The target is a bacterial DUF35 domain-containing protein.

Target sequence: MIPHRLQLDYNLAPGWLQPWVEALEAGSALARTCAACGKVSFVPLRTCTCGCAEGTWTPLPGTATLERRTEGADGSFALVTFDGADTSTVVRLESFPEEMNRGTIAAAKDGLPALVLRPLTQENTP

Starting antibody Fv, numbered sequentially along each chain: VH: QVQLVQSGAEVKKPGASVKVSCKASGYTFTDYIMHWVRQAPGQGLEWVGWIPPYGGQAFYAQKFRGRVTMTRDTSISTAYMELSRLRSDDTAVYYCARTLSFTRRPYFALDPWGRGTLVTVSS VL: QAVLTQPPSVSGAPGQRVTISCTGSSSNIGAGQKVHWYQQLPGTAPKLLIYENNKRPSGVPDRFSGSKSGTSASLAITGLQAEDEADYYCQSRGNYDTGNVFGGGTQLTVL

Predicted complex (target, then binder):
């Protein structure tokens, strides 16, 4: 299932999620830090597991570690923890080799916002 | 014995670019986020941004977006900061600083720091 | 955008206790953000002094301590020594996803 923001063609208003939707469309990982306990959630939680609804937006590098892979009829998925987050989330895997356990968030494809991870690419940019 | 060795002082004219390097040793480079912080003469510390050591996206302070690019080369454990369209108020010591912990968390405390690279922008 | 405010200077005699404040807002320190402290001796790079509000890295004397309450943080130095004469900076995350922010710095003079 594509995340709920994904009815973005005309009348979906993300409200409090607007910064996250914009970041996701740009291929960036934007987390939420709880104001009470400091827990960093990605995907963002409006209400922290501690019960607090106050928080701040927290940019992350967008890299993640796969904890568990699952193959389904609709593709490959994984439970991942994003670097800098205290929570895990399920992402769709795109073009992952079997041995790869590190990935990076990818920008949503044309008009289809989704939480997608590609294999971590080491770029040498001297 | 963790060390961050920065490139030497630079003198530049307004409008030029500068690329400062920060070579790391004594730790696993790909486990830690690198930050850049500058300090103008007689002034306080000003955060420039951070770069993940391996993949991912750098994040820059709003003031520098569009003028700064942070890169790294993991094969030689070196981080870089390039600042373009230099102005006289970009004159500062530029520090690299590593996150304290190897959790790849970008918002940790910074330890250690490089010794700094003086960039002087004058006509 | 978020500004961390420190007094520009403080002073104390050897052996005394001094405190350095770092005042933020409900959008940074008050929003559960951790506060870190750095010491900068003249002509040197900053050095981590206190992290995550009140933790000391190895090698930092226990006469340095930190605390956080509400929208403010405080660095305390007891048993003040001449070698403590330096600039001190607090650091936290900024507001509106702006990344990190440092306080303006406090010059400590040992009389």
């Amino acid at each position: 299932m594509i995340p709920h923001r994904l009815q973005l063609d005309y009348n979906l208003a993300p409200g409090w999620l607007q910064p996250w939707v914009e970041a996701l469309e740009a291929g960036s990982a934007l987390a939420r830090t709880c104001a009470a306990c400091g827990k960093v959630s990605f995907v963002p939680l409006r209400t922290c597991t501690c019960g607090c609804a106050e928080g701040t937006w927290t940019p992350l590098p967008g890299t993640a570690t796969l904890e568990r892979r699952t193959e389904g009829a609709d593709g490959s998925f994984a439970l991942v923890t994003f670097d800098g987050a205290d929570t895990s989330t399920v992402v769709r895997l795109e073009s992952f080799p079997e041995e790869m356990n590190r990935g990076t968030i990818a920008a949503a494809k044309d008009g289809l916002p989704a939480l997608v991870l590609r294999p971590l690419t080491q770029e040498n940019t001297p | 014995q963790v060390q961050l060795v920065q490139s030497g002082a630079e003198v530049k004219k307004p409008g030029a670019s500068v690329k400062v390097s920060c070579k790391a040793s004594g730790y696993t480079f790909t486990d830690y986020i690198m930050h850049w912080v500058r300090q103008a003469p007689g002034q306080g510390l000003e955060w420039v941004g951070w770069i993940p050591p391996y993949g991912g996206q750098a994040f820059y302070a709003q003031k520098f977006r569009g003028r700064v690019t942070m890169t790294r080369d993991t094969s030689i454990s070196t981080a870089y900061m390039e600042l373009s369209r230099l102005r006289s108020d970009d004159t500062a010591v530029y520090y690299c600083a590593r996150t304290l912990s190897f959790t790849r968390r970008p918002y940790f405390a910074l330890d250690p720091w490089g010794r700094g690279t003086l960039v002087t922008v004058s006509s | 955008q978020a500004v961390l405010t420190q007094p520009p200077s403080v002073s104390g005699a050897p052996g005394q206790r001094v405190t350095i404040s770092c005042t933020g807002s409900s959008s940074n320190i008050g929003a559960g953000q951790k506060v870190h402290w750095y010491q900068q001796l003249p002509g040197t790079a900053p050095k981590l002094l206190i992290y995550e509000n009140n933790k000391r890295p190895s090698g930092v004397p226990d006469r340095f301590s930190g605390s956080k309450s509400g929208t403010s943080a405080s660095l305390a130095i007891t048993g003040l020594q001449a070698e403590d004469e330096a600039d001190y900076y607090c650091q936290s995350r900024g507001n509106y996803d702006t990344g990190n922010v440092f306080g303006g710095g406090t010059q400590l003079t040992v009389l």

All structures and binding outcomes described here were computed by a model, and none was measured.

## Step 1: Heavy-chain 57 and light-chain 93

Heavy-chain Q57F + light-chain R93Q was predicted to bind more tightly than the start and became the best design so far. In CDR-H2, Gln57 had hydrogen-bonded to target Ser28 and the Gly27 backbone. Phenylalanine instead packed against target Pro61, Thr104 and Ile105, keeping the backbone hydrogen bond to Pro61. In CDR-L3, Gln93 retained the arginine's bond to target Thr58 but not those to Thr56 and the Trp57 backbone, which light-chain Asn95 and Tyr96 partly replaced by bonding to Trp57. Either swap could have supplied the gain.

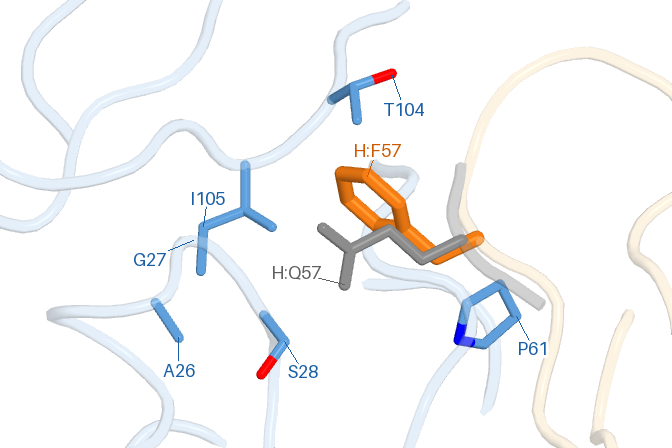
Heavy-chain Q57F near target Ser28, Pro61 and Ile105, with the old side chain gray, the new one orange and target residues blue. Dashes in these pictures mark polar contacts in a single prediction; the text follows the consensus of the predictions, so the two can differ.

## Step 2: Heavy-chain 33 and 106

The calculation strongly disfavored heavy-chain I33L + P106A, and the pair was dropped. Ile33 in CDR-H1 had only grazed target Pro61, whereas Pro106 in CDR-H3 had rested against Leu60 and Pro61. Alanine offers less nonpolar surface and less backbone restraint than proline, a plausible cost, but the variant could not be placed reliably and the swaps were not separated.

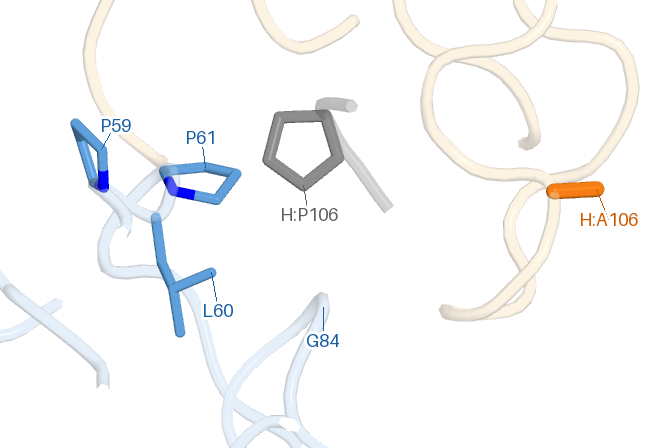
Heavy-chain P106A, overlaid on the earlier design's pose, beside target Leu60 and Pro61.

## Step 3: Heavy-chain 59

Heavy-chain F59W was expected to reduce affinity and was not kept. Both rings packed against target Pro59 from CDR-H2, so the larger indole found no new partner. Light-chain Asn95 also lost its bond to the target Trp57 backbone, suggesting that the added bulk disturbed the neighboring interface.

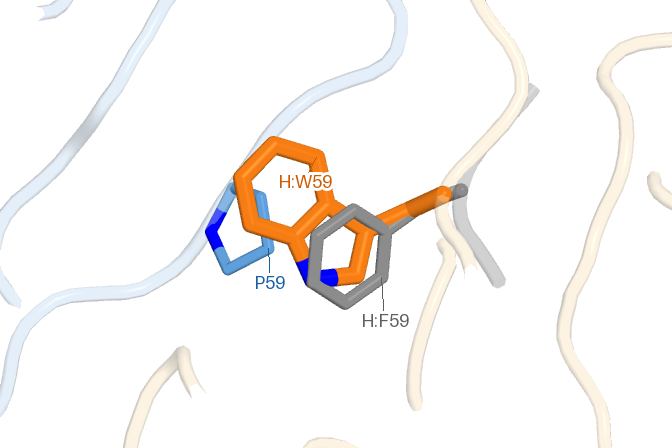
Heavy-chain F59W beside target Pro59.

## Step 4: Heavy-chain 103 and 104

With heavy-chain T103R + R104N, the design was predicted to bind much more weakly, and it was set aside. Arg104 in CDR-H3 had formed a salt bridge with target Asp83, while asparagine made no lasting contact. Arg103, replacing a threonine that had brushed target Gly84, reached Asp83 without bridging to it and lay against the positively charged target Arg102. Heavy-chain Pro106 also lost its packing. Moving the charge along the loop apparently did not preserve its role.

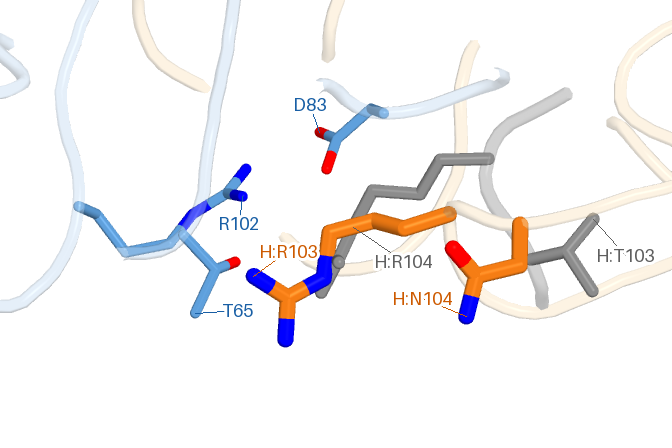
Heavy-chain T103R + R104N near target Asp83 and Arg102.

## Step 5: Heavy-chain 55

Heavy-chain G55K was strongly disfavored by the calculation and discarded. Gly55 in CDR-H2 had sat just within reach of target Thr63, Leu120 and Thr121. Lysine may have lacked room, or the turn may have needed glycine's backbone freedom, but no dependable model of the complex was available to settle this.

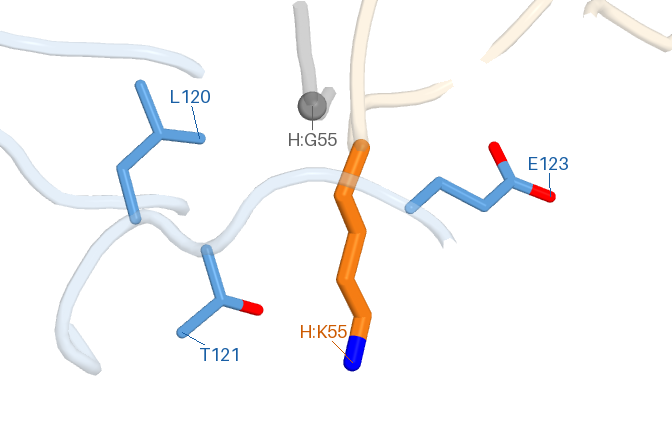
Heavy-chain G55K near target Leu120, Thr121 and Glu123.

## Step 6: Heavy-chain 106

Heavy-chain P106Y was expected to reduce affinity greatly, so proline stayed. Its compact ring had fitted against target Leu60 and Pro61, and the tyrosine variant had no trustworthy binding geometry. This swap isolated the position, and together with the alanine in step 2 it suggested that proline's shape and rigidity mattered.

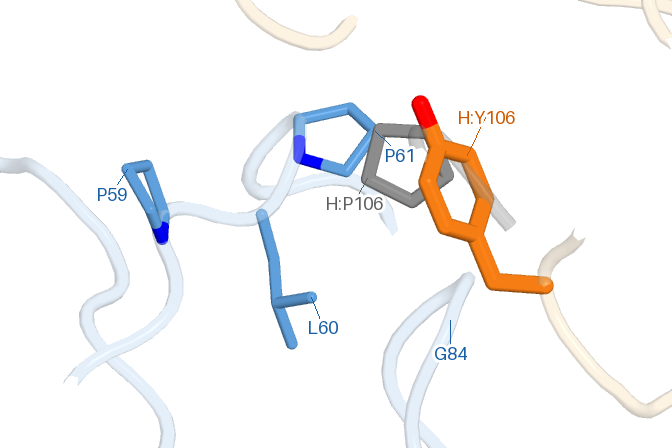
Heavy-chain P106Y, superimposed on the earlier design's pose, near target Leu60, Pro61 and Gly84.

## Step 7: Heavy-chain 108

The calculation favored heavy-chain F108T, which joined the best design so far. Neither residue at this CDR-H3 position touched the target consistently, so contacts did not explain the gain. A smaller, more polar side chain may have helped the loop adopt its bound shape.

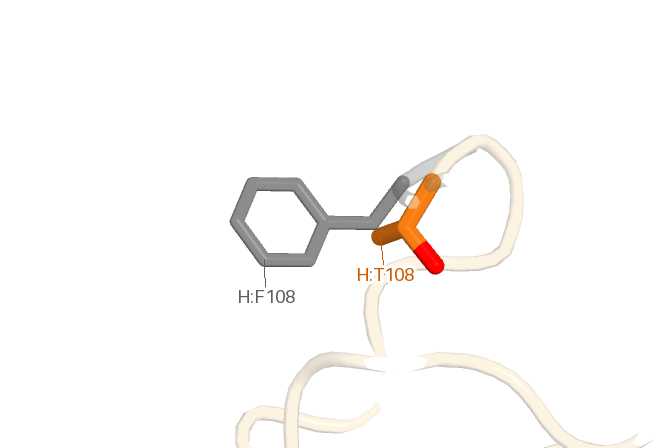
Heavy-chain F108T, with no target residue close enough to draw.

## Step 8: Heavy-chain 52 and 57

Heavy-chain P52Y + F57Q was predicted to bind far more weakly and was not carried forward. In CDR-H2, Tyr52 kept proline's contact with target Pro61, reached Thr63 and hydrogen-bonded to Asp83. However, the binder shifted, and heavy-chain Trp50 came away from target Pro59 and Leu60. Gln57 merely packed against target Pro61, without phenylalanine's backbone bond or wider packing. The bulky tyrosine may have forced the shift, showing how new contacts can come at the expense of the overall fit.

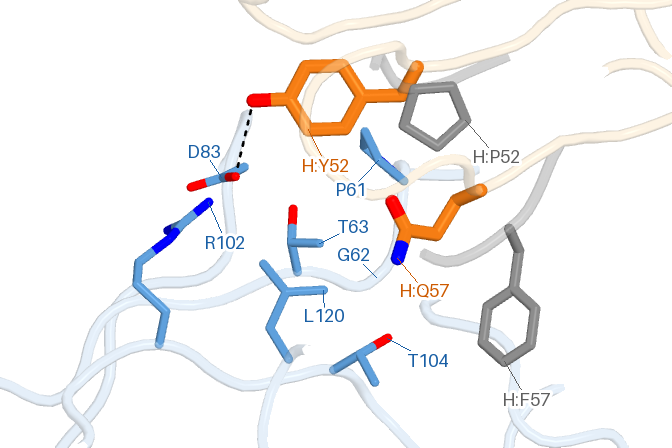
Heavy-chain P52Y + F57Q near target Pro61, Thr63 and Asp83.

## Step 9: Heavy-chain 107 and light-chain 31

Heavy-chain Y107T + light-chain A31S was expected to reduce affinity sharply and was rejected. Tyr107 in CDR-H3 had packed against target Thr58, which threonine hardly reached. Light-chain Gln93 and Tyr96 also lost their bonds to target Thr58 and Trp57. In CDR-L1, serine skimmed target Cys34, Ala35 and Thr56 just as alanine had, making the missing aromatic ring the likelier cause, though an unproven one.

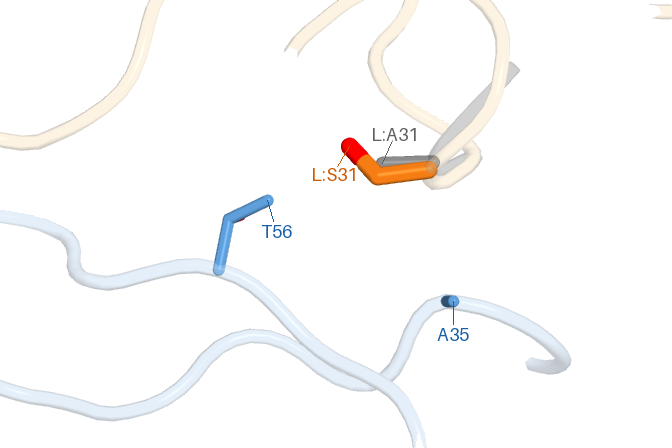
Light-chain A31S near target Ala35 and Thr56.

## Step 10: Heavy-chain 57 and light-chain 99

Heavy-chain F57Q + light-chain G99P was expected to enhance affinity and became the best design so far. Gln57 traded phenylalanine's packing for the original hydrogen bonds to target Gly27 and Ser28, keeping the Pro61 backbone bond. In CDR-L3, Pro99 packed against target Pro59, where glycine had made no stable contact, and may also have stiffened the loop.

Elsewhere, hydrogen bonds formed to the target backbone at Ala35, Pro59 and Ala85, while others to Thr56 and Trp57 were lost. Neither swap could be credited alone, but glutamine's return here pointed toward heavy-chain Tyr52 as the trouble in step 8.

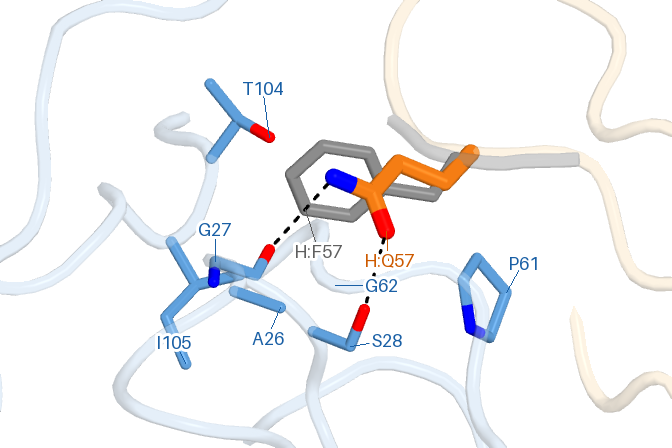
Heavy-chain F57Q near target Gly27, Ser28 and Pro61.

## Step 11: Light-chain 95

Light-chain N95F was disfavored by the calculation, and asparagine remained. It had lightly touched target Trp57 from CDR-L3, whereas phenylalanine packed against Thr56. Light-chain Ala31 and Gly32 lost their backbone bonds to target Ala35 and Ala36, which probably outweighed the new packing.

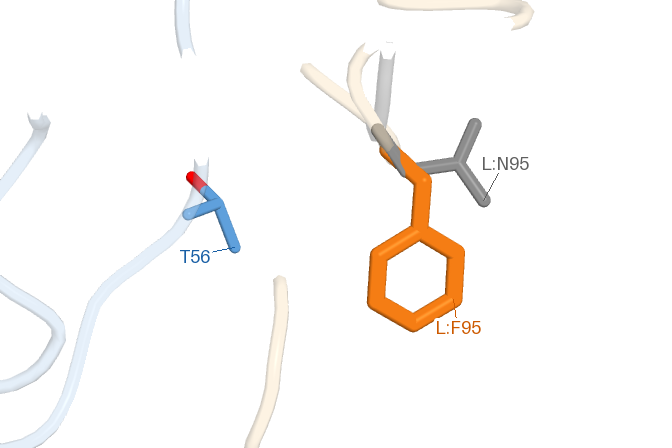
Light-chain N95F beside target Thr56.

## Step 12: Light-chain 26 and 30

Light-chain S26F + G30M left predicted affinity about the same and was not adopted. Both original CDR-L1 residues had only brushed target Ala35, and neither replacement held a contact. The added hydrophobic surface seemed to have no partner at this edge, and some lost packing on target Pro59 and Leu60 had little apparent effect.

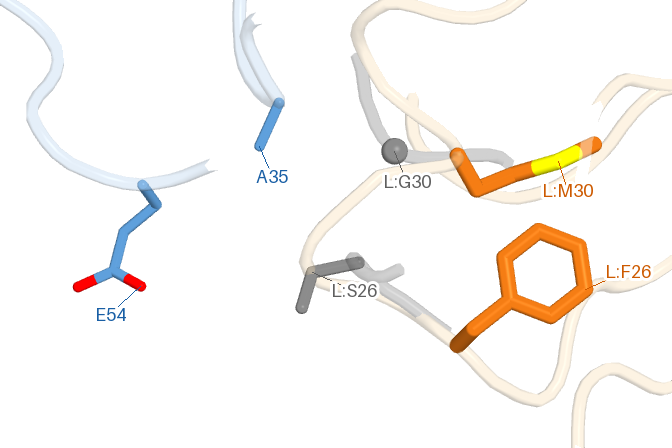
Light-chain S26F + G30M near target Ala35 and Glu54.

## Step 13: Heavy-chain 54

The calculation was largely indifferent to heavy-chain Y54E, so tyrosine stayed. Its ring in CDR-H2 had lain across target Leu120, Thr121 and Gln122, while glutamate kept only the Leu120 contact. The broader packing apparently contributed little, a reminder that a visible contact need not be an important one.

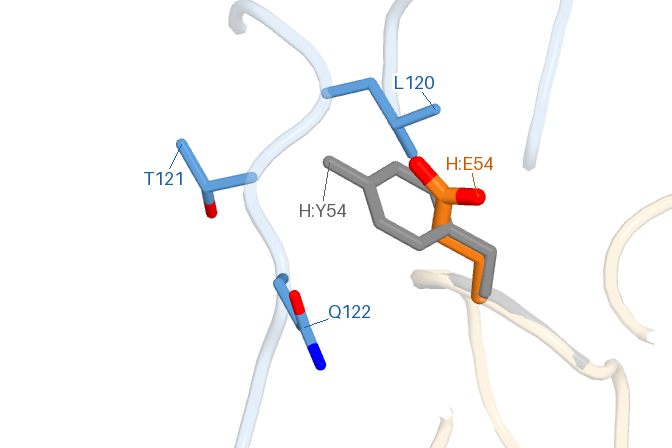
Heavy-chain Y54E beside target Leu120, Thr121 and Gln122.

## Step 14: Heavy-chain 104 and light-chain 31

Heavy-chain R104D + light-chain A31I was predicted to bind more weakly and was dropped. Aspartate removed a positive charge near target Arg102 and made a backbone bond with Gly84, but gave up the Asp83 salt bridge. Neighboring heavy-chain Arg105 lost its hold on target Gly84 and Ala85. In the light chain, Ile31 lacked alanine's backbone bond to target Ala35 and scarcely met Ala36, so either swap could have been responsible.

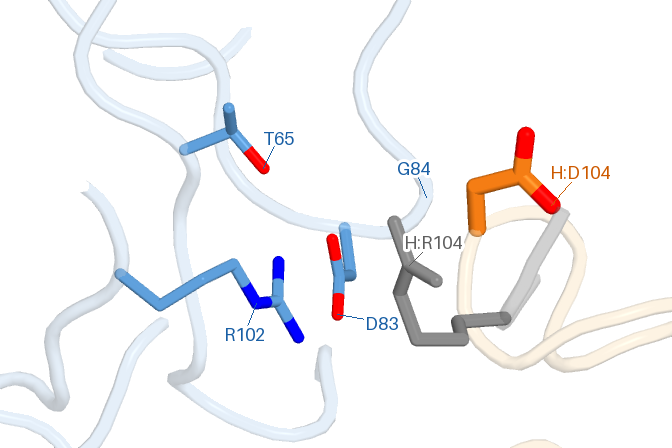
Heavy-chain R104D near target Asp83, Gly84 and Arg102.

## Step 15: Heavy-chain 56

Heavy-chain G56Q was expected to reduce affinity and was not retained. Where this CDR-H2 glycine had made only glancing contacts, glutamine packed against target Pro61 and Gly62 and hydrogen-bonded to Thr104 and the Ile105 backbone. Yet the backbone bonds from heavy-chain Gln57 to target Pro61 and from light-chain Ala31 to target Ala35 disappeared. Making room for a side chain seemed to cost more than it returned.

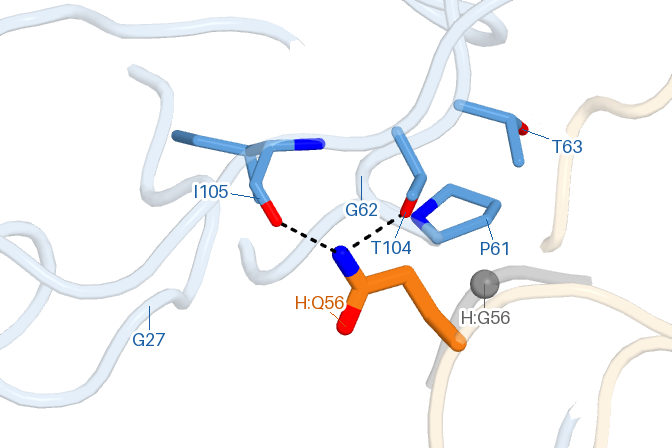
Heavy-chain G56Q near target Pro61, Gly62, Thr104 and Ile105.

## Step 16: Light-chain 27

Light-chain S27N made no appreciable difference to predicted binding and was left out. Both small polar residues just skimmed target Thr56, consistent with a peripheral CDR-L1 position.

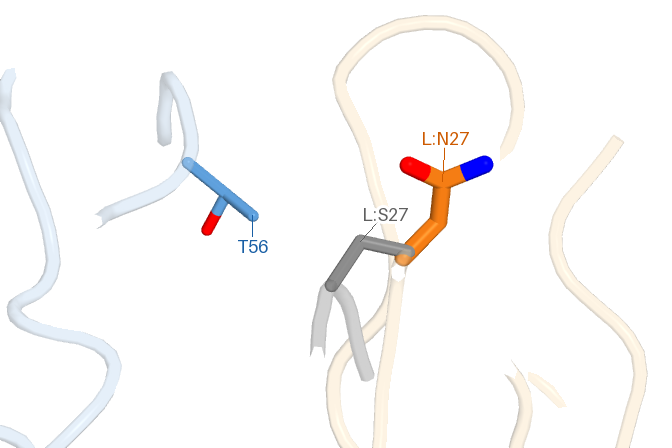
Light-chain S27N near target Thr56.

## Step 17: Heavy-chain 105 and light-chain 99

The calculation heavily disfavored heavy-chain R105W + light-chain P99D, and neither swap was kept. Arg105 in CDR-H3 had formed a salt bridge with target Asp86 and bonded to the Gly84 and Ala85 backbone, while light-chain Pro99 had packed against target Pro59. Tryptophan cannot supply that charge, and aspartate suits a nonpolar ring poorly. Both explanations remained inferences, since the variant's placement was too uncertain to interpret.

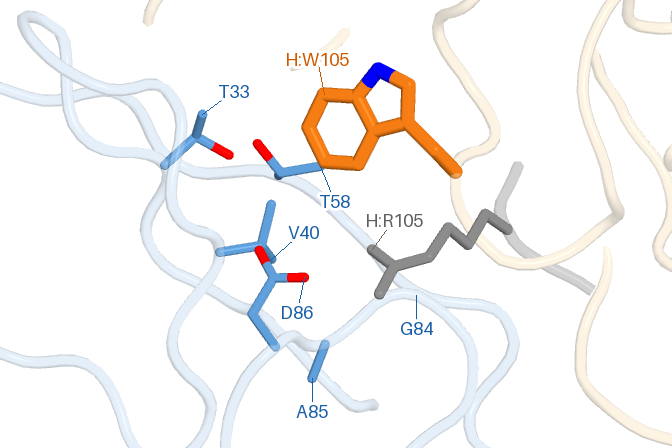
Heavy-chain R105W near target Gly84, Ala85 and Asp86.

## What the predictions favored

The best design overall came from step 10 and was predicted to bind far more tightly than the start. It carried heavy-chain F108T and light-chain R93Q + G99P, and its interface was modelled with confidence.

Final design: VH: QVQLVQSGAEVKKPGASVKVSCKASGYTFTDYIMHWVRQAPGQGLEWVGWIPPYGGQAFYAQKFRGRVTMTRDTSISTAYMELSRLRSDDTAVYYCARTLSFTRRPYTALDPWGRGTLVTVSS VL: QAVLTQPPSVSGAPGQRVTISCTGSSSNIGAGQKVHWYQQLPGTAPKLLIYENNKRPSGVPDRFSGSKSGTSASLAITGLQAEDEADYYCQSQGNYDTPNVFGGGTQLTVL

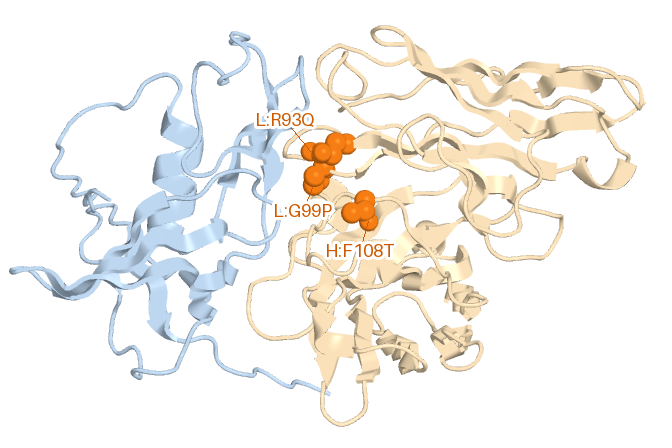
The final complex, with the target pale blue, the binder pale orange and side chains that differ from the start as orange spheres.

The predictions favored a close fit around target Thr58 to Pro61, built from aromatic heavy-chain Trp50, Phe59 and Tyr107 and from prolines at heavy-chain 52 and 106 and light-chain 99. Single swaps supported Pro106 and Phe59 directly, while the others rested on paired swaps or contacts alone.

Around this core, the preferred design placed heavy-chain Arg104 and Arg105 against target Asp83 and Asp86. Heavy-chain Gln57 and light-chain Gln93 supplied neutral hydrogen bonds, although heavy-chain Phe57 also appeared in favored designs. Small light-chain Ala31 and Gly32 paired with the target backbone at Ala35 and Ala36, and threonine was preferred to phenylalanine at heavy-chain 108.

Swaps at heavy-chain 54 and light-chain 26, 27 and 30 changed little. The predictions argued against replacing heavy-chain Gly55 or Gly56 with long side chains, enlarging residues around the core, giving up the salt bridges, and gaining side-chain contacts at the cost of backbone hydrogen bonds.